# Fitting a nanobody to a YD repeat-containing protein

The site on this YD repeat-containing protein from Thermomonosporaceae posed a mixed chemical problem. Hydrophobic side chains lay among charged ones and beside exposed backbone, so a binder had to cover greasy surface without leaving polar groups buried and unpaired.

Target sequence: MGHLLNEPVRTEHDPAGRLTAYEWRGARYAVDRVLKTYGSGDEARVYRVRVTGAEGVAIAELGRDEDRWRLRHVFSA

Starting nanobody: EVQLVESGGGLVQPGGSLRLSCAASGRTISDYNMAWFRQAPGQEREFVAGIVSKIDYTLYADSVRGRFTNSRDNSKNTLYLQMNSLRAEDTAVYYCAAQDIGRIPFINREKSYDYWGQGTLVTVSS

Here is the predicted structure of the unmutated complex.
Amino acid sequence: MGHLLNEPVRTEHDPAGRLTAYEWRGARYAVDRVLKTYGSGDEARVYRVRVTGAEGVAIAELGRDEDRWRLRHVFSA
Amino acid sequence: EVQLVESGGGLVQPGGSLRLSCAASGRTISDYNMAWFRQAPGQEREFVAGIVSKIDYTLYADSVRGRFTNSRDNSKNTLYLQMNSLRAEDTAVYYCAAQDIGRIPFINREKSYDYWGQGTLVTVSS
């Protein structure tokens, strides 16, 4: 069972539009790898990502609604 | 609350293999993210491998990637660490740890783990 947060976050993207980082509660989390995406049609709405922050490595899920990104979960134990 | 007991440590030659077990009781291991840490004499405890149980994802420390394999047997409520191609620098007491679901954890951070076993000694020596 994950830790549900559903908080807005700012995101960074590369020139191809791929998610490369997010900022949450003043800390930056670099996206090391997109593990899985979910969506309708050809547009992903949820991204499960492995991220590295200052305190270590975590797995998180981000939700996307148009231009708005939210941190849905951090997969804790 | 979960209790963890490590076993399978011993003396092995360089290049050899060993499988550690972490038997859990009190709670089902699928309810926890779990990890192996190790501590050599005079050193801080260091992360070895950790599993995010909900998605069955394993993170390995760079020093062991490709040599060690983390796995679980839920029917035996046991976490395993298969250690191959062992080296002298792998000599340490190995600890099994579990972190409670619902916390904001970091997989490789010692302070994110709530429950610890007492350790099993692995000695890699010729």

All structures and outcomes here were computed, and none was measured in an experiment. Numbering runs sequentially along each chain and follows no antibody scheme. Every replacement was made in the nanobody, on the best sequence so far, called the working design.

## Trial 1: N33Q/I55L/Y57F

N33 in CDR1 rested against target A77. In CDR2, I55 touched target R48 and I59, while Y57 lay against target L35, R50 and I59 and hydrogen-bonded to that arginine. The prediction flagged N33Q/I55L/Y57F for a large affinity loss relative to the starting design.

No reliable bound structure emerged. Phenylalanine lacks tyrosine's hydroxyl, so losing the bond to target R50 was a plausible cause, though three simultaneous replacements left the blame unassigned.

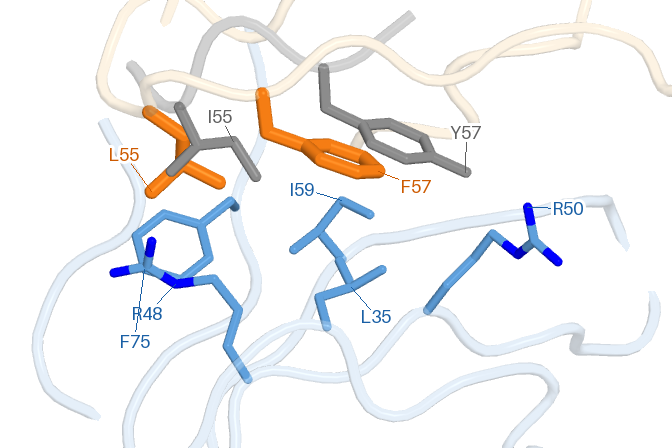
I55L and Y57F near target L35, R48, R50 and I59, with old side chains gray, new ones orange and target residues blue. Each close-up shows one of several predicted models, with close polar atoms joined by dashes; the text follows the consensus of the predictions, so the two can differ.

## Trial 2: K54I

K54 in CDR2 leaned on target F75. The predicted outcome of K54I was a loss of binding.

The variant could not be placed with confidence, so no contacts explained the result. Isoleucine beside an aromatic ring sounds reasonable, but in this background it did not substitute for the longer, charged lysine.

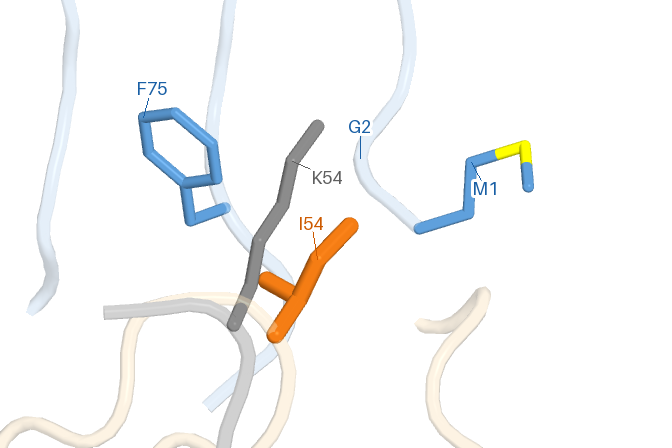
K54I with target M1, G2 and F75.

## Trial 3: V52F/P105R

V52 in CDR2 only grazed target I59 and F75, and P105 in CDR3 sat against target F75 and S76. The computed consequence of V52F/P105R was weakened binding.

The new geometry was uncertain. Both replacements added bulk near target F75 and one added charge, but neither was tried alone.

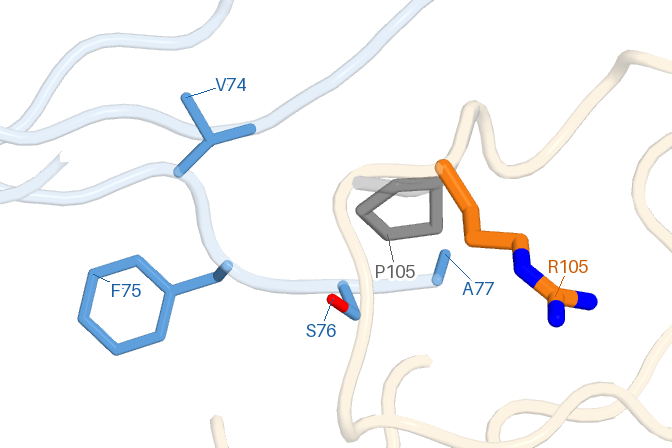
P105R beside target V74, F75, S76 and A77.

## Trial 4: I101M/G102Q/F106I

In CDR3, I101 touched target M1, the G102 backbone hydrogen-bonded to target H3, and F106 covered target E55, G56 and A58. The I101M/G102Q/F106I variant was predicted to bind worse.

Its contacts could not be established. Glutamine may have restricted a turn that glycine allowed, or isoleucine may have covered the target backbone less well than a flat ring.

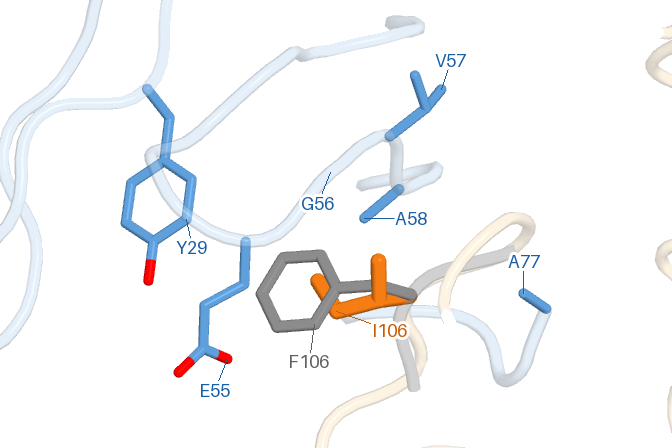
F106I among target Y29, E55, G56, V57 and A58.

## Trial 5: P105F/I107F

P105 met target F75 and S76, while I107 paired backbone to backbone with target V57 and rested on target I59. By the calculation, P105F/I107F was probably a worse binder, and the starting sequence remained the working design.

No dependable pose was found. A ring at 107 might have disturbed the backbone pairing, which favors the extended conformation that a beta-branched isoleucine readily adopts.

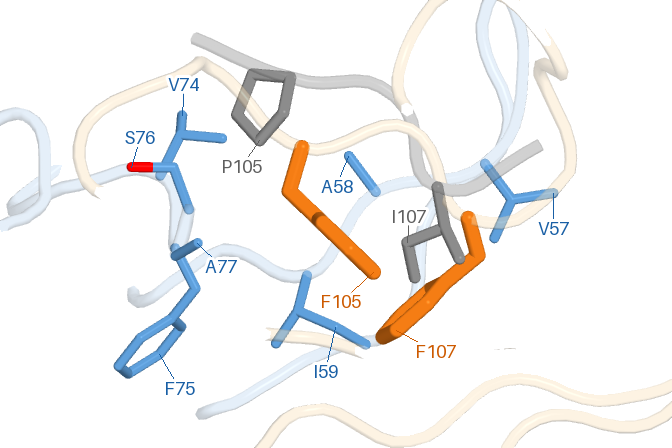
I107F and P105F with target V57, I59, F75 and S76.

## Trial 6: I104G/P105F

I104 in CDR3 lay against target W24, and its neighbor P105 against target F75 and S76. I104G/P105F was likely an improvement in predicted binding, and it became the working design.

G104 only brushed target M1 and S76, while F105 settled on target S76. These modest contacts did not explain the gain. Glycine may have let CDR3 seat differently, since F106 now also reached target Y29 and V57, but neither replacement could be credited alone.

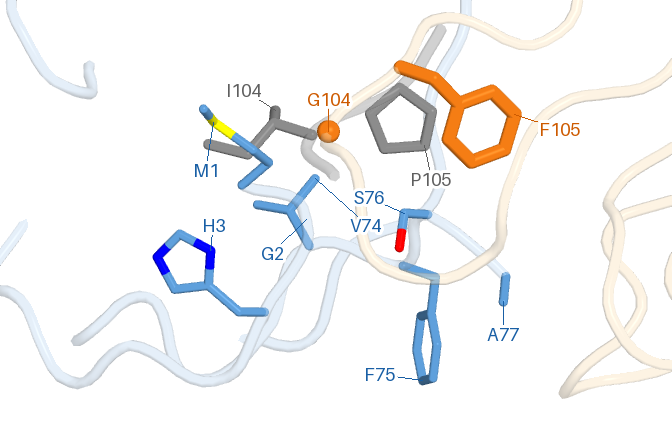
P105F and I104G near target M1, H3, F75 and S76.

## Trial 7: Y57D/I101H/F105P

In the new working design, Y57 touched target L35 and I59 and hydrogen-bonded to target R50. I101 skimmed target S76 and A77, and F105 rested on that serine. Y57D/I101H/F105P was flagged for a large predicted drop in affinity.

The complex could not be modelled convincingly. Aspartate might pair with an arginine, but it cannot cover hydrophobic side chains as tyrosine does, which made Y57D a reasonable suspect among the three.

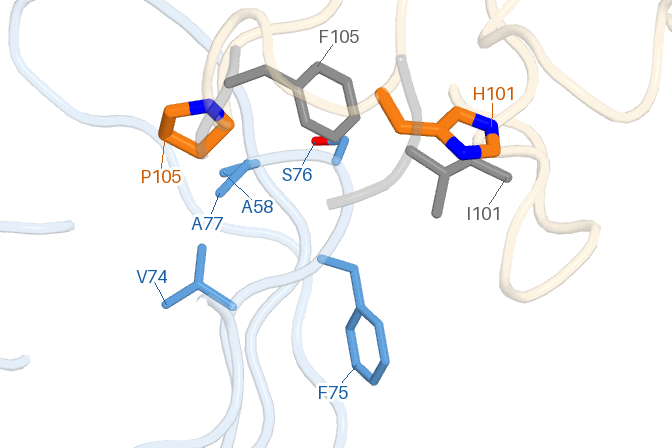
F105P and I101H beside target V74, F75, S76 and A77.

## Trial 8: F106N/N108V

F106 spread over target Y29 and the stretch from E55 to A58. N108, also in CDR3, touched target V57 and hydrogen-bonded to its backbone. The computed outcome of F106N/N108V was a severe loss of binding.

No trustworthy structure resulted. The pair removed both a broad aromatic face and the amide at 108, and either loss could have loosened the hold on this strand.

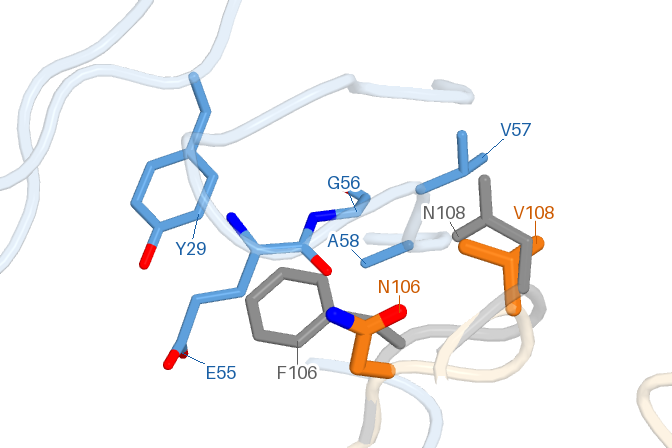
F106N and N108V laid onto the earlier design's pose, with target Y29, E55, G56, V57 and A58.

## Trial 9: N33F/V52I/F106K

N33 hydrogen-bonded to the backbone of target S76 and, like V52, touched target A77. F106 still occupied the patch beside target Y29. The expected consequence of N33F/V52I/F106K was greatly weakened binding.

The binding mode was unresolved. Any attraction between the new lysine and target E55 was apparently too little to offset the combined changes, which removed the ring at 106 and a hydrogen-bonding side chain at 33.

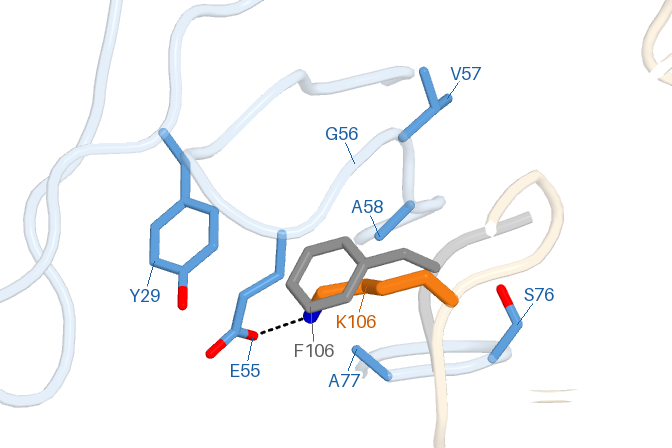
F106K among target Y29, E55, G56, V57 and A58.

## Trial 10: S53F/N108V

S53 in CDR2 had no lasting contact with the target, whereas N108 held the backbone of target V57. The S53F/N108V variant was predicted to bind far worse.

It gave no credible pose. Both trials containing N108V had now fared very badly, consistent with a need for the amide, although a bulky ring at 53 could also have distorted CDR2.

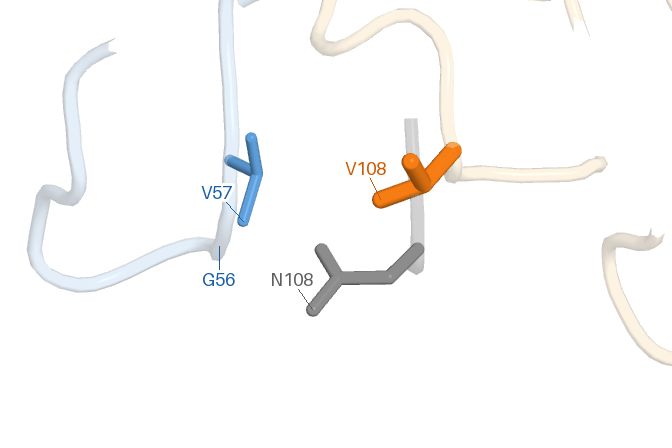
N108V next to target G56 and V57.

## Trial 11: V52E/F105H/R109D

V52 touched target A77, F105 touched target S76, and R109 in CDR3 formed a salt bridge with target E55. The modelling marked V52E/F105H/R109D as probably a much worse binder.

New contacts could not be assigned. Aspartate at 109 would face a like charge, and glutamate at 52 would bring another into a snug position, so electrostatics offered a plausible explanation.

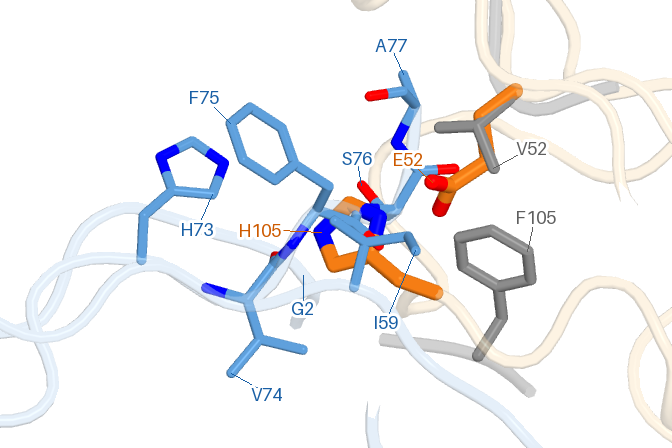
F105H and V52E laid onto the earlier design's pose, with target I59, F75, S76 and A77.

## Trial 12: Q99K

Q99, near the start of CDR3, made only glancing contact with target S76. Q99K was likely an improvement in computed affinity, and it joined I104G/P105F in the working design.

The lysine also scarcely reached target S76, and the differences lay elsewhere. V52 gained contact with target F75 and S76, and F105 shifted its packing from target S76 to W24. The R103 backbone lost a hydrogen bond to target S76, and I107 lost packing against target V57. The benefit may therefore have come indirectly, through a reseating of the loops.

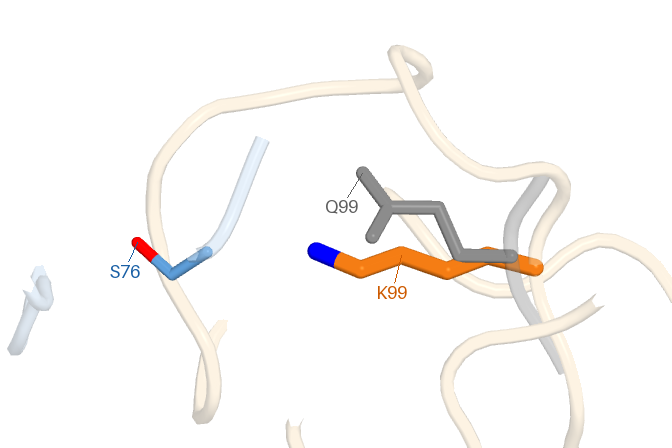
Q99K beside target S76.

## Trial 13: I55F/R109N

I55 nestled against target R48, I59 and F75, and R109 was salt-bridged to target E55. I55F/R109N drew a flag for a predicted affinity loss.

F55 kept the same three partners, while N109 hydrogen-bonded to the backbone of target E55. Losing the charge pair was the most direct explanation. However, N33 also lost its bond to the backbone of target A77 and F105 left target W24 and V74, so a wider shift may have contributed.

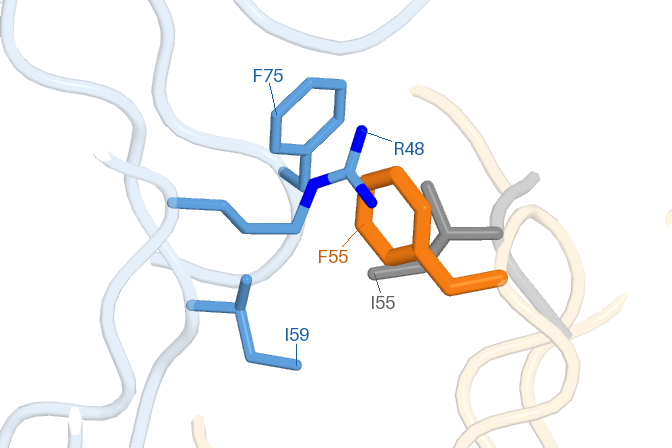
I55F against target R48, I59 and F75.

## Trial 14: K99A

K99 lay just within reach of target S76. The modelled outcome of K99A was a loss of binding, so lysine stayed.

Alanine lightly touched target A77, and the hydrogen bond from N33 to that residue's backbone disappeared. Lysine had now outperformed both glutamine and alanine in single replacements, suggesting that its length or charge helped organize the interface around the end of the target chain.

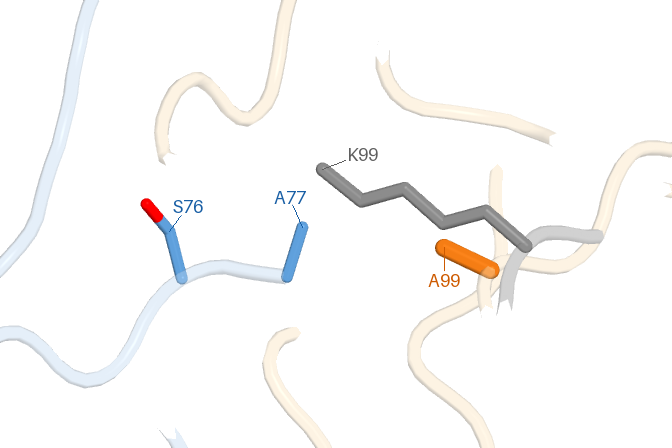
K99A near target S76 and A77.

## Trial 15: I107T

I107 shared a backbone hydrogen bond with target V57 and pressed against target I59 and S76. The predicted consequence of I107T was sharply weakened binding.

No reliable pose remained, but here the effect belonged to one position. Threonine keeps the beta branch while being smaller and polar, so branching alone was not enough. Together with the earlier I107F combination, this suggested a need for a hydrophobic side chain of about isoleucine's size.

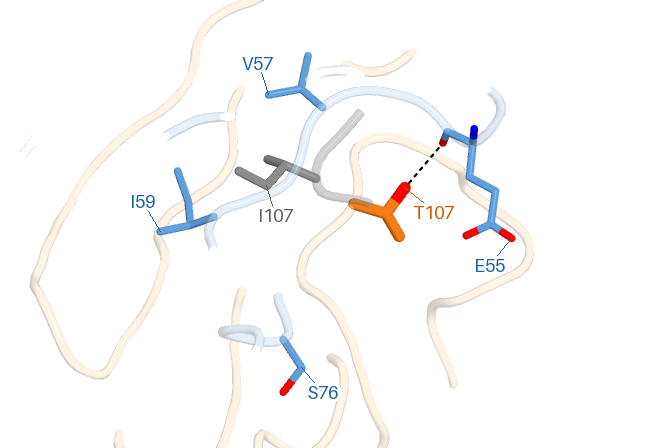
I107T with target E55, V57, I59 and S76.

## Trial 16: G104K

G104 made only faint contact with target S76 and A77. The G104K variant was expected to bind worse than the working design.

Lysine rested on target A77, and F105 gained a backbone-to-backbone bond with target S76. In exchange, N33 lost its bond to target A77, and V52 came away from target F75 and S76. A side chain at 104 may have displaced more useful contacts than it added, which would also fit the earlier gain when isoleucine was removed.

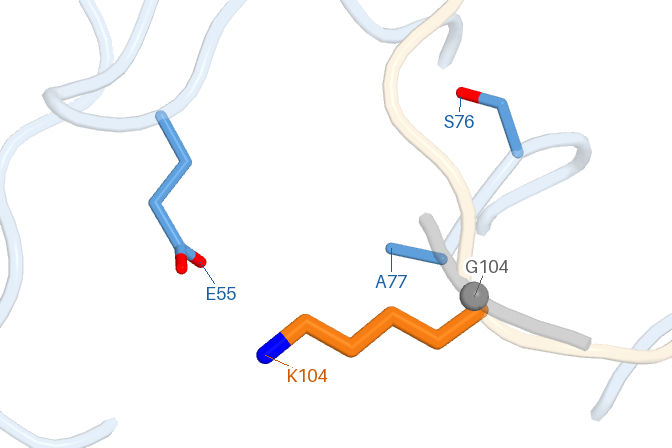
G104K near target E55, S76 and A77.

## Trial 17: Y57W/N108E

Y57 covered target L35 and I59 and bonded to target R50, while N108 bonded to the backbone of target V57. In the prediction, Y57W/N108E read as probably a far worse binder.

Its placement stayed uncertain. Tryptophan is bulkier than tyrosine and lacks its hydroxyl, and charged glutamate cannot donate a hydrogen bond as asparagine can. Either could have broken a polar anchor.

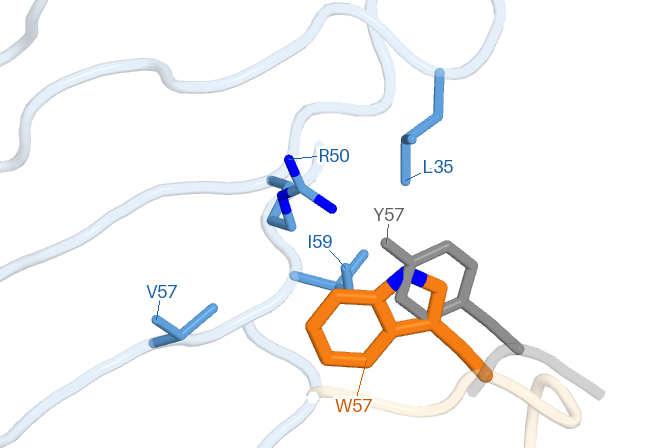
Y57W among target L35, R50, V57 and I59.

## Trial 18: K54I/D100G/F105P

K54 touched target F75, and D100 in CDR3 had no persistent target contact. F105 lay against target W24, V74 and A77, with its backbone bonded to target S76. K54I/D100G/F105P was likely an improvement in predicted binding, and all three replacements were kept.

I54 reached target M1 as well as F75, G100 still made no steady contact, and the restored proline kept the backbone bond to target S76. N33 gained a bond to the backbone of target F75, I107 regained packing on target V57, and F106 traded target A58 for G53.

K54I had lost on its own, and F105P had been part of a losing combination, so context seemed to matter. The glycines at 100 and 104 may have allowed a loop shape that suited them, but no variant isolated the cause.

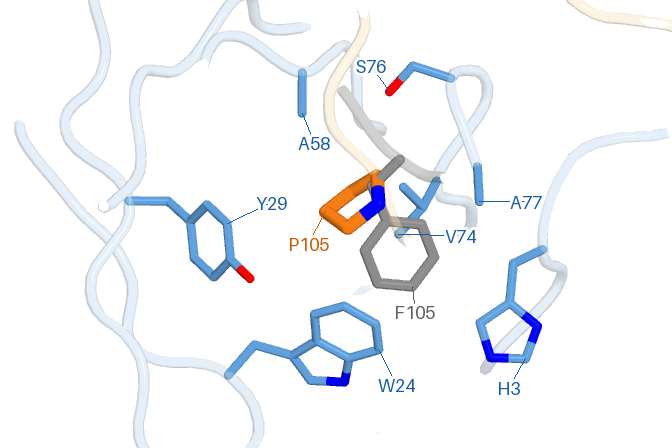
F105P with target W24, V74, S76 and A77.

## The resulting design: K54I/Q99K/D100G/I104G

The best design overall came from trial 18. It had a confidently modelled interface and was predicted to bind far better than the start.

Final sequence: EVQLVESGGGLVQPGGSLRLSCAASGRTISDYNMAWFRQAPGQEREFVAGIVSIIDYTLYADSVRGRFTNSRDNSKNTLYLQMNSLRAEDTAVYYCAAKGIGRGPFINREKSYDYWGQGTLVTVSS

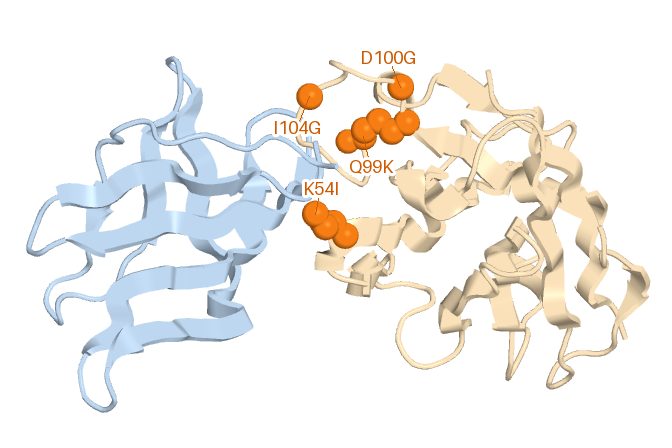
The whole final complex, with the target pale blue, the binder pale orange and side chains that differ from the start as orange spheres.

## What this target wants from a binder

The predictions favored a CDR3 segment fitted along target E55 to I59. It had an aromatic ring at 106, an isoleucine at 107 pairing with the backbone of target V57, an amide at 108 bonding to the same residue, and an arginine at 109 opposite target E55. Of these, only 107 was tested alone.

In CDR2, they favored tyrosine at 57, combining hydrophobic cover with a bond to target R50, and aliphatic residues at 52 and 55 around target F75. Isoleucine at 54 was favored only in the final combination. The backbone of target F75 to A77 was best met by the binder's N33 and K99, with glycine at 104 apparently leaving room, alongside glycine at 100 and proline at 105.

The predictions disfavored threonine at 107, alanine at 99 and lysine at 104, as well as combinations that replaced the binder's Y57, F106, N108 or R109. Every predicted gain left those four anchors and I107 in place and adjusted the loops around them.